# Refining a minibinder against the methyltransferase RsmD

The surface this binder covers on RsmD, a bacterial 16S rRNA (guanine(966)-N(2))-methyltransferase, is a patch of helix and neighboring loops, with a strand at one edge. The 90-residue binder faces it with its second and third helices. All structures and binding outcomes here are computed predictions, and none has been tested by experiment.

Target sequence: MRITSGEYGGRKLSEPKGNAIRPTSDKVRQAIFNMLGARMDIEGATIIDLFCGTGALSFEALSRGADHAILCDLSATSLKLAKENASHLGAMERCTFIKTDASKGFEKKPGQDPANLVFCDPPYDKGLSAKALKALHEKGWLADGCIIVAESEKNLDYTLSEFKIQTEKNYGDTKIVLLEYIL

Starting binder: GEIREEIREILEKLKEIFEERAENGDSLAEITYMYIKDILEEDLSEPEFIEDAFEVAKALENYMKYRGKNEEIEMLYEKLKEALERYKAQ

The two are predicted to dock like this:
Amino acid sequence: MRITSGEYGGRKLSEPKGNAIRPTSDKVRQAIFNMLGARMDIEGATIIDLFCGTGALSFEALSRGADHAILCDLSATSLKLAKENASHLGAMERCTFIKTDASKGFEKKPGQDPANLVFCDPPYDKGLSAKALKALHEKGWLADGCIIVAESEKNLDYTLSEFKIQTEKNYGDTKIVLLEYIL
Amino acid sequence: GEIREEIREILEKLKEIFEERAENGDSLAEITYMYIKDILEEDLSEPEFIEDAFEVAKALENYMKYRGKNEEIEMLYEKLKEALERYKAQ
């Protein structure tokens, strides 16, 4: 697994062992960033990665000019791997790591910028995406125009009026949906 | 066919422009350059080529939104849109 472009381009990330959750492939990750290039400027962005795993999506965004990434995961093992990857890249100072269940929400502290880009790739689609996005909305985490990249094997029927589907595309069994947050 | 070759030629010109801007440190241009480069390495006859060309048109709109209009980019954007509209009309 390699960063595909930018400051960290070509650098290898450590991969999880025996994980039931499939990491996003390099090809799918590149396609996500192509779609983002049509819809936002990543330069200077604040990122939230709600189910971060290895951190690959966050590190790709940082490599392409994002300012800061908040990496969330319920798994201490996942966060340890993400921290190891950040350390090897020299990106630790650009990252905040939070061990949390993103579907329950977490408080935005004074001085933290709202997010311009959100990655939402839960291990299962048990309504975790919708719950996590609702929590971000309720906690004031989302900047107007924030782009959400949601990965799911199921139909992403988001009923929240603040989230508008911009595009969706299938890659094998994975569906990628880009949503825009509109205040 | 002929429209697909026209689109490819427009993308080749855009690739050169965005390569130069990416080399000068423009991170959004780098994303756009890499996308165009990847498309141009694909089989021209595949349906994905046209889908990706529509996305590149959106990327040009986005680029001009964040970096300002440029006469050469705007001209190639309009040519790309025209070619895509003619493709849809077939």
């Amino acid at each position: 697994m390699r960063i595909t472009s930018g400051e960290y381009g070509g650098r290898k990330l450590s991969e999880p062992k025996g994980n039931a959750i499939r990491p996003t492939s390099d090809k799918v990750r590149q396609a996500i960033f192509n779609m983002l290039g049509a819809r936002m400027d990543i330069e200077g962005a604040t990122i939230i990665d709600l189910f971060c795993g290895t951190g690959a999506l966050s590190f790709e965004a940082l490599s392409r000019g994002a300012d800061h990434a908040i990496l969330c995961d319920l798994s201490a093992t996942s966060l340890k791997l993400a921290k190891e990857n950040a350390s090897h890249l020299g990106a630790m100072e650009r990252c905040t790591f939070i061990k949390t269940d993103a579907s329950k929400g977490f408080e935005k502290k004074p001085g933290q910028d709202p997010a311009n880009l959100v990655f939402c790739d839960p291990p299962y689609d048990k309504g975790l995406s919708a719950k996590a996005l609702k929590a971000l909305h309720e906690k004031g985490w989302l900047a107007d125009g924030c782009i959400i990249v949601a990965e799911s094997e199921k139909n992403l029927d988001y009923t929240l009026s603040e989230f508008k589907i911009q595009t969706e595309k299938n890659y094998g069994d994975t569906k990628i949906v880009l949503l825009e947050y509109i205040l | 066919g002929e429209i697909r070759e026209e689109i490819r030629e427009i993308l080749e010109k855009l690739k050169e422009i965005f390569e130069e801007r990416a080399e000068n440190g423009d991170s959004l241009a780098e994303i756009t350059y890499m996308y165009i480069k990847d498309i141009l390495e694909e089989d021209l006859s595949e349906p994905e080529f046209i889908e990706d060309a529509f996305e590149v048109a959106k990327a040009l709109e986005n680029y001009m939104k964040y970096r300002g209009k440029n006469e050469e980019i705007e001209m190639l954007y309009e040519k790309l849109k025209e070619a895509l509209e003619r493709y849809k009309a077939q």

Each trial substitutes residues in the binder and is compared with the baseline, the best design up to that point.

## Trial 1: Leu28Arg + Asp52Asn

Leu28, on helix 2, grazes target Gly37, Met40 and Asp41, while Asp52, on helix 3, forms a salt bridge with target Lys169. The variant's predicted engagement with the target fades sharply, and the baseline stands.

No reliable binding arrangement emerges. Asparagine lacks the charge for the bridge and arginine may crowd the target, but the two effects cannot be separated.

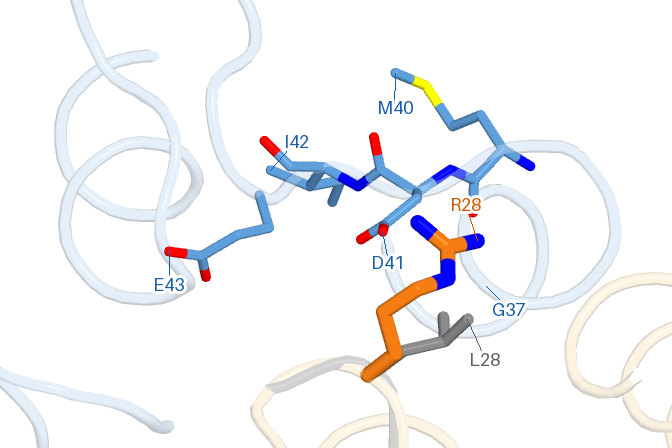
Leu28Arg, overlaid on the baseline pose near target Gly37, Met40 and Asp41, with the old side chain gray, the new one orange and target residues blue. These views use one predicted model apiece and draw its polar contacts as dashes; only those that persist from model to model count as bonds in the text.

## Trial 2: Ile31Asn + Tyr66Arg

Ile31, on helix 2, rests against target Arg64, and Tyr66, on helix 3, lies over target Met40 and Asp41. These substitutions are predicted to compromise affinity, so neither is kept.

Asn31 hydrogen-bonds to target Arg64 and the Phe33 backbone, while Arg66 keeps the tyrosine's partners. The contacts do not explain the decline: extra hydrogen bonds are no guarantee of a better interface.

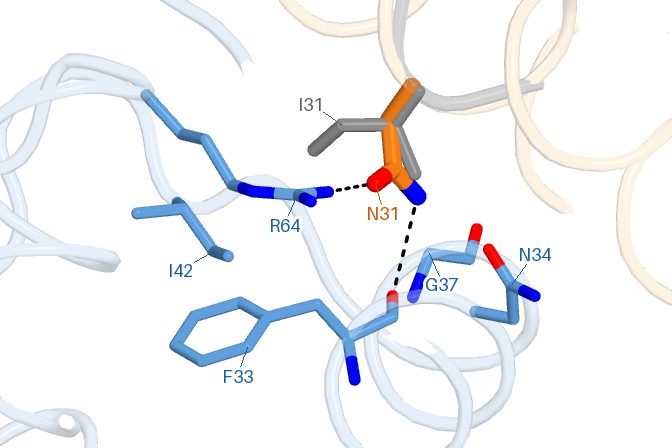
Ile31Asn beside target Phe33 and Arg64.

## Trial 3: Tyr63His + Tyr66His

Both tyrosines sit on helix 3. Tyr63 has no lasting target contact, whereas Tyr66 covers target Met40 and Asp41. Introduce the two histidines and you get a predicted improvement in binding, making this the new baseline.

His63 stays clear of the target, His66 touches only target Asp41, and binder Leu28 settles against target Gly37. A smaller polar ring may suit the acidic neighbor, although either substitution could be responsible.

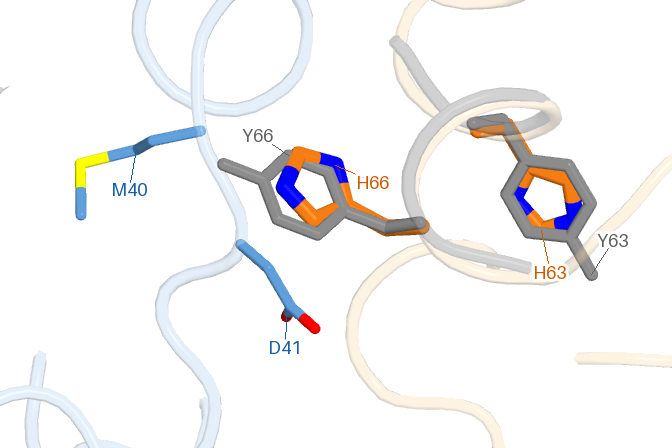
Tyr63His and Tyr66His, shown with target Met40 and Asp41.

## Trial 4: Ile31Met + Lys58His

Ile31 leans on target Arg64, and Lys58, on helix 3, holds its positive charge close to target Arg39. This pair is predicted to leave binding essentially unchanged and is not adopted.

Met31 reaches target Phe33, Leu36, Gly37 and Ile42, while His58 only brushes target Ala38 and Arg39. Binder Asp38 loses its hydrogen bond to target Gln30, which may offset the added packing and reduced repulsion.

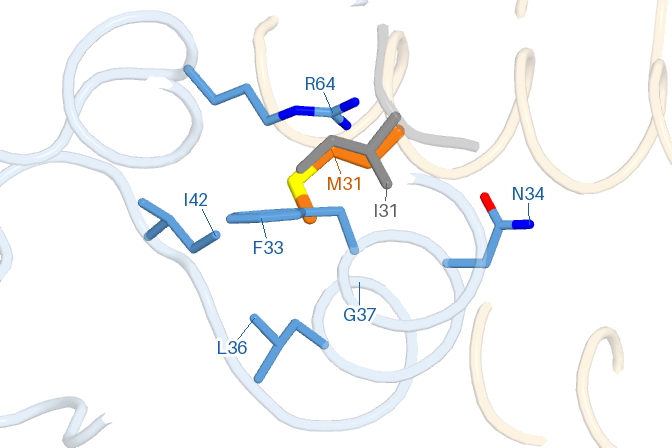
Ile31Met among target Phe33, Leu36, Gly37, Ile42 and Arg64.

## Trial 5: Ser27Asn + Glu55Gln + Lys58His + Arg67Glu

Ser27, on helix 2, hydrogen-bonds to target Glu43. On helix 3, Glu55 pairs with target Arg39, Lys58 sits near that same arginine, and Arg67 pairs with target Asp41. Engagement likely falls steeply in this variant, and the baseline holds.

The model finds no convincing placement. A plausible cause is the removal of two salt bridges, with Glu67 also bringing negative charge toward an acidic target loop.

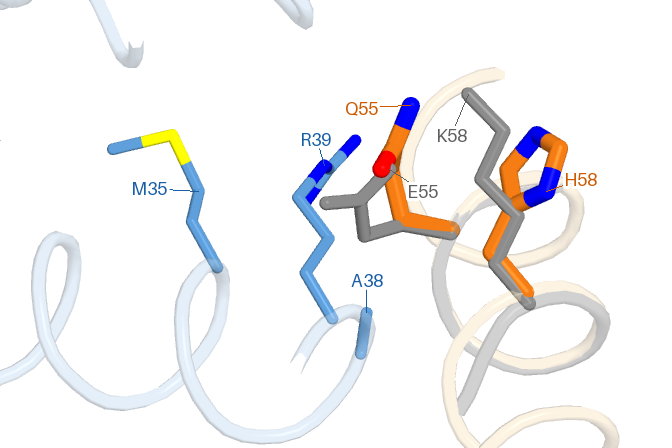
Glu55Gln and Lys58His, overlaid on the baseline pose near target Met35, Ala38 and Arg39.

## Trial 6: Ser27Gly

This substitution removes the side chain of Ser27, which hydrogen-bonds to target Glu43. It severely compromises predicted affinity and is dropped.

Gly27 still bonds to target Glu43 through its backbone, but binder Leu28 loses its packing against target Gly37. Glycine's flexibility may loosen the start of helix 2.

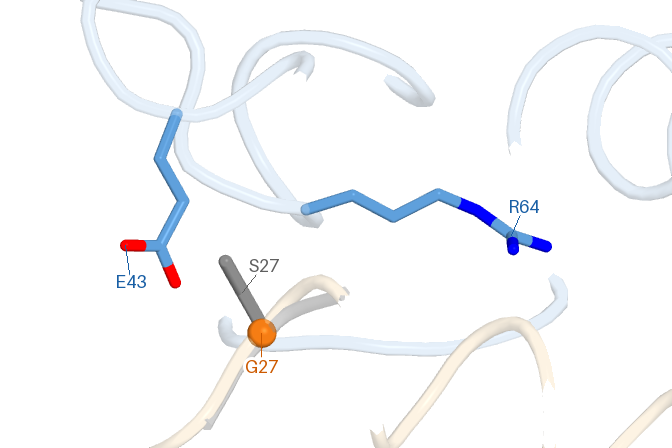
Ser27Gly next to target Glu43 and Arg64.

## Trial 7: Ser27Val

Here a branched, nonpolar side chain replaces the serine bonded to target Glu43. The result is a large predicted decline in binding, so serine stays.

Val27 presses against target Glu43 and Arg64, and binder Arg67 gains a salt bridge to Glu43. However, binder Leu28 and Asp38 lose their contacts with target Gly37 and Gln30, respectively. A stubby hydrophobic group probably sits poorly between charged residues.

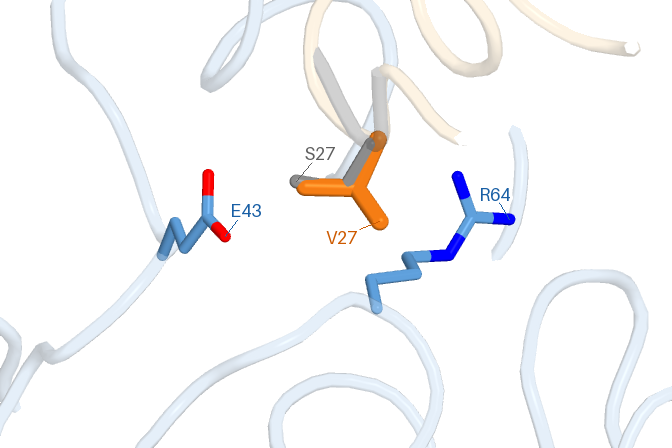
Ser27Val next to target Glu43 and Arg64.

## Trial 8: Tyr35His

Tyr35, on helix 2, lies against target Asn34. Tyr35His is predicted to strengthen binding and joins the baseline.

His35 keeps that contact. Binder Asp38 moves its hydrogen bond from target Gln30 to Asn34, and binder Leu28 lets go of target Gly37. The gain belongs to this single substitution, perhaps because a compact polar ring fits better beside the asparagine's amide.

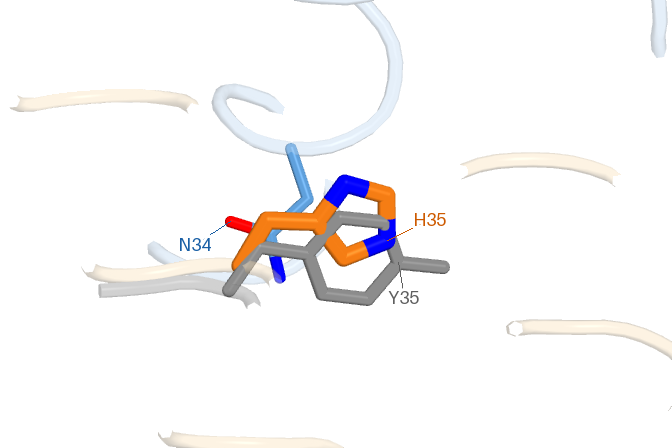
Tyr35His against target Asn34.

## Trial 9: Ile31Gln + Met34Asn + Lys58Phe + Arg67His

Ile31 contacts target Arg64, and Met34, also on helix 2, skims target Ser5, Gln30 and Asn34. Lys58 rests on target Ala38 near Arg39, and Arg67 bridges to target Asp41. The variant's engagement likely weakens greatly, and it is set aside.

Gln31 bonds to the backbone of target Gly37, Met40 and Ile42, but the new residues at 34 and 58 make only glancing contact, and His67 makes none that lasts. Binder Ser27 switches its hydrogen bond to target Asp41, and binder Glu30 loses its bonds to target Ser5 and Gly6. Those losses and the missing salt bridge may outweigh the new bonds.

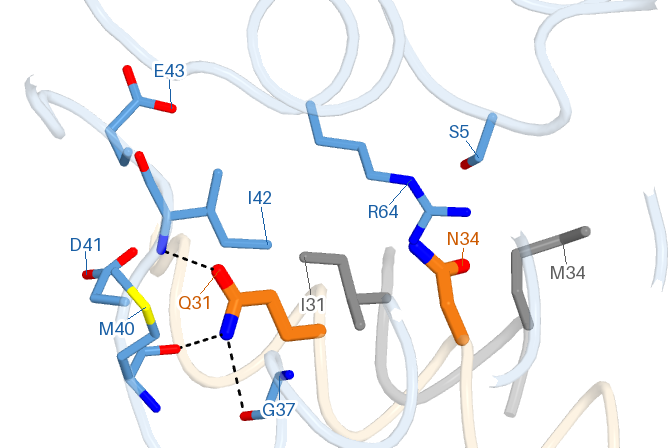
Ile31Gln and Met34Asn, shown with target Ser5, Gly37, Met40, Ile42 and Arg64.

## Trial 10: Asp38Glu + Glu55Gln + Lys58Glu + Asn62Asp

Asp38, on helix 2, bonds to target Asn34, Glu55 pairs with target Arg39, and Lys58 lies on target Ala38. Asn62, on helix 3, bonds to the backbone of target Gly37 and Met40 and nestles against the stretch from Ala38 to Met40. The combination badly compromises predicted affinity and is discarded.

No dependable complex is modelled. Unlike asparagine, aspartate's charged side chain cannot donate a hydrogen bond to a backbone carbonyl. That may contribute, as may the loss of the Glu55 salt bridge.

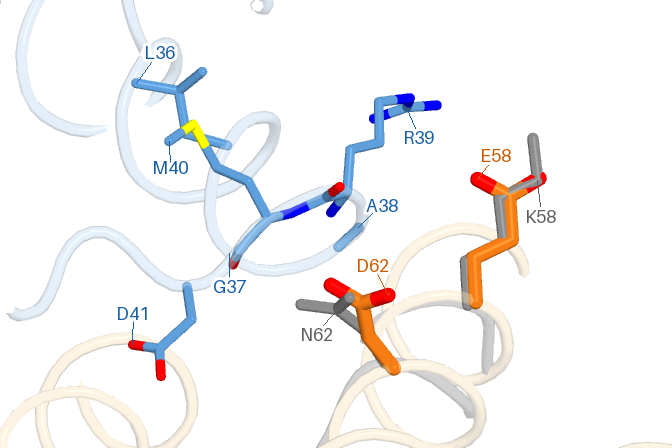
Asn62Asp and Lys58Glu, overlaid on the baseline pose beside target residues Leu36 through Asp41.

## Trial 11: Asp38Glu + Arg67Trp

Asp38 hydrogen-bonds to target Asn34, and Arg67 forms a salt bridge with target Asp41. Make both substitutions and you get a steep drop in predicted binding, leaving the baseline in place.

The binder's position is again uncertain. Tryptophan is bulky and cannot pair by charge with an aspartate. Still, Asp38Glu also features in trial 10, so the longer acid remains a suspect.

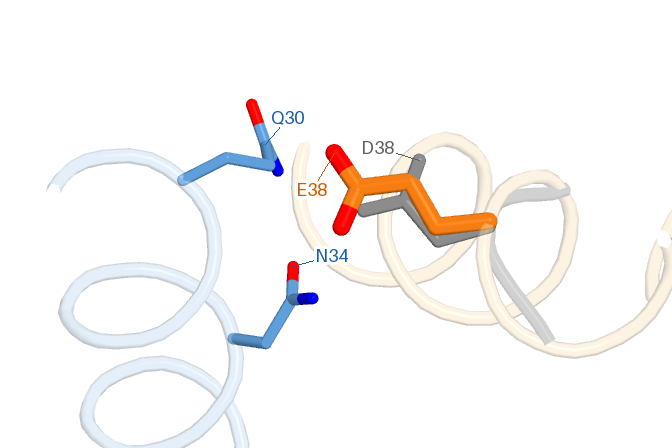
Asp38Glu, overlaid on the baseline pose near target Gln30 and Asn34.

## Trial 12: Arg21Lys + Ser27Lys

Arg21, on helix 1, has no persistent target contact, and Ser27 bonds to target Glu43. The two lysines are predicted to leave binding about the same and are not retained.

Lys21 stays off the interface, while Lys27 lies along target Glu43 and Gly65. Binder Arg67 gains a bridge to Glu43, and binder Leu28 regains target Gly37. In exchange, binder Glu30 and Asp38 lose bonds to target Gly6 and Asn34, respectively. The serine's hydrogen bond thus seems dispensable. Lysine, charged and comfortable in a helix, may suit this spot better than glycine or valine.

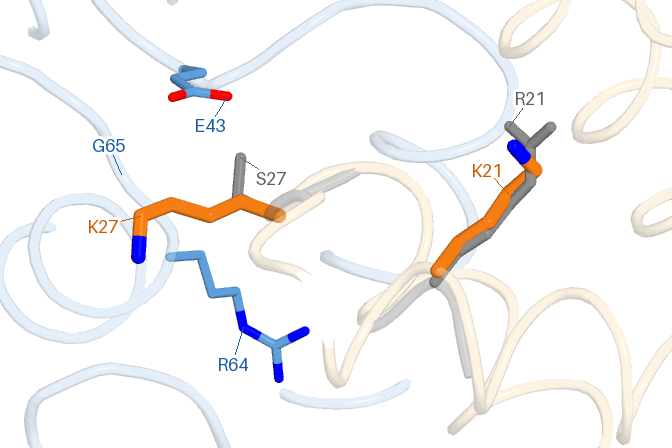
Ser27Lys and Arg21Lys, shown with target Glu43, Arg64 and Gly65.

## Trial 13: Ser27Lys + Ile31Thr + Asp38Met + Lys58Met

Ser27 and Asp38 bond to target Glu43 and Asn34, respectively. Ile31 rests on target Arg64, and Lys58 lies on target Ala38 near Arg39. This variant's engagement likely intensifies, and all four substitutions enter the baseline.

Lys27 packs against target Arg64, Thr31 hydrogen-bonds to it, and Met38 just grazes target Gln30 and Asn34. Met58 lies against target Arg39, plausibly replacing charge repulsion with nonpolar contact. Binder Glu51 also reaches target Lys169, and binder Arg67 adds a bridge to target Glu43. No single substitution can claim the gain.

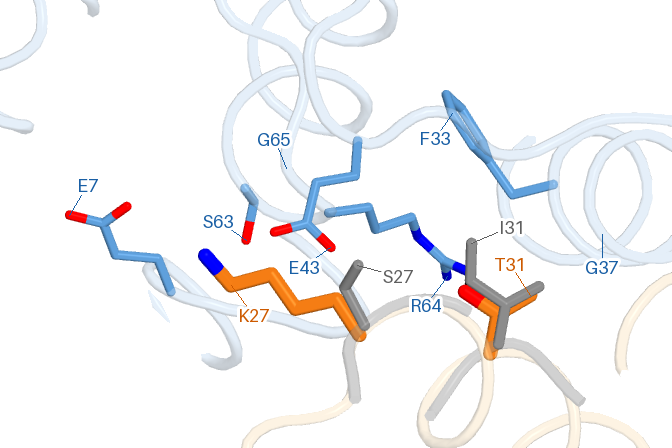
Ile31Thr and Ser27Lys near target Phe33, Glu43, Arg64 and Gly65.

## Trial 14: Met34Ser

Met34 makes only light contact with target Thr4, Ser5 and Gln30. Met34Ser is predicted to spare affinity, with no clear gain, so methionine remains.

Ser34 still skims target Ser5 and Gln30. Binder Lys27 picks up target Glu43, while binder Glu30 loses its bond to target Ser5. The long side chain apparently contributes little here.

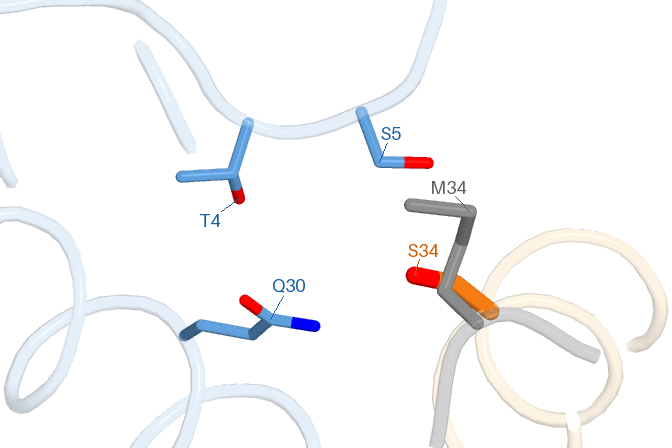
Met34Ser near target Thr4, Ser5 and Gln30.

## Trial 15: Asp52Arg + Glu55Lys + Met58Asn + Arg67Gln

Asp52 now only brushes target Lys169. Glu55 and Met58 both engage target Arg39, and Arg67 bridges to target Asp41 and Glu43. Introduce these four substitutions and predicted binding declines sharply, so the baseline is kept.

No credible pose results. Charge mismatch is a likely cause: Arg52 and Lys55 would face positive target residues, and Gln67 cannot form salt bridges.

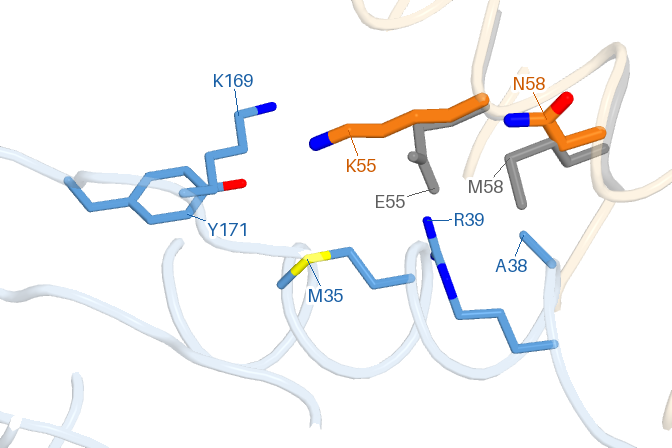
Glu55Lys and Met58Asn, overlaid on the baseline pose near target Ala38, Arg39 and Lys169.

## Trial 16: Thr31Gln + Met38Thr + Glu55Met + His66Arg

Thr31 bonds to target Arg64, and Met38 grazes target Gln30 and Asn34. Glu55 pairs with target Arg39, and His66 rests on target Asp41. This set is predicted to weaken binding greatly and is not carried forward.

Gln31 bonds to target Phe33, Asn34 and Arg64, while Thr38 loses steady contact. Met55 turns to target Asn34 and Met35, and Arg66 bonds to the target Arg39 backbone. Binder Lys27, Glu30 and Met58 each lose a contact. The new hydrogen bonds probably cannot replace those interactions and the Glu55 salt bridge.

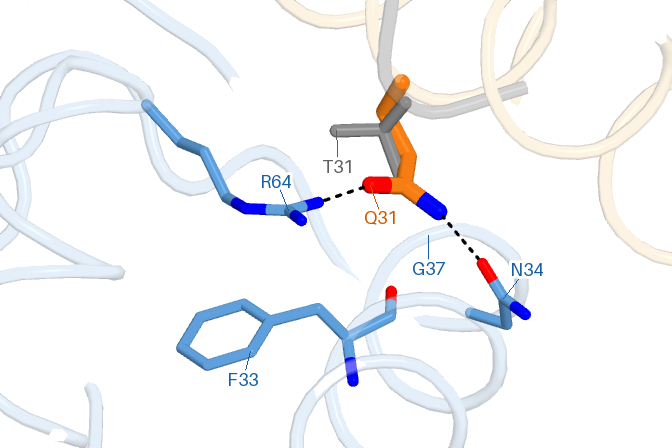
Thr31Gln among target Phe33, Asn34, Gly37 and Arg64.

## Trial 17: Ala59Ile

Ala59, on helix 3, sits directly against target Ala38. The Ala59Ile variant's predicted engagement falls off steeply, and alanine stays.

The model cannot place this binder with confidence. Two alanines in contact allow a close approach, which isoleucine's bulk probably prevents.

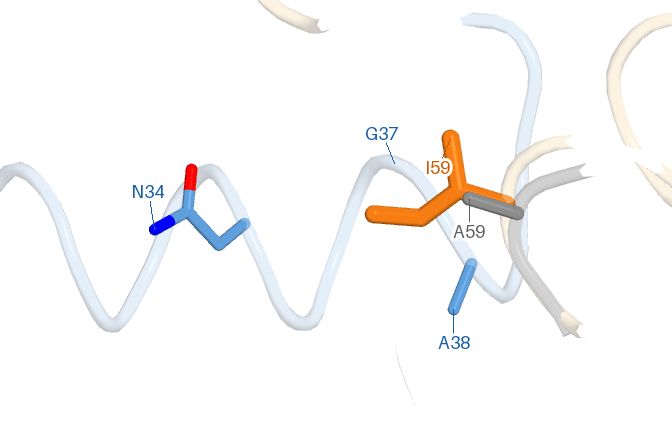
Ala59Ile, overlaid on the baseline pose near target Asn34, Gly37 and Ala38.

## What the target wants from a binder

The best design comes from trial 13 and carries Ser27Lys + Ile31Thr + Tyr35His + Asp38Met + Lys58Met + Tyr63His + Tyr66His. It is predicted to bind far better than the starting design, with a confidently modelled interface.

Final binder: GEIREEIREILEKLKEIFEERAENGDKLAETTYMHIKMILEEDLSEPEFIEDAFEVAMALENHMKHRGKNEEIEMLYEKLKEALERYKAQ

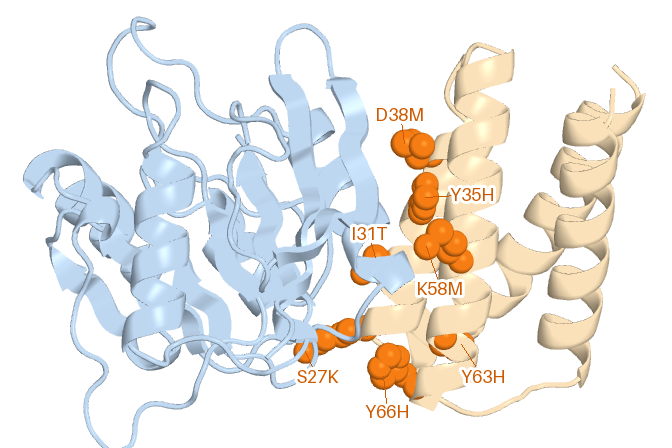
The final complex, with the target pale blue, the binder pale orange and side chains that differ from the start as orange spheres.

On helix 3, the predictions favor a close fit flanked by complementary charges. Position 59 needs to stay small against target Ala38, and Asn62 supplies hydrogen bonds to the target backbone. Glu55 pairs with target Arg39, and Arg67 with target Asp41 and Glu43. Every variant replacing either charged residue fares far worse, though always alongside other substitutions. Neutral Met58 and compact His66 complete this face, each adopted as part of a group.

On helix 2, the predictions favor histidine over tyrosine at 35, against target Asn34. The best design also places Lys27 and a small polar Thr31 by target Arg64, with Glu30 bonding to target Ser5 and Gly6. Position 34 tolerates a much shorter side chain.

The clearest changes to avoid are glycine or valine at 27 and bulk at 59. The predictions also argue, less directly, against putting like charges opposite each other or giving up salt bridges for extra hydrogen bonds.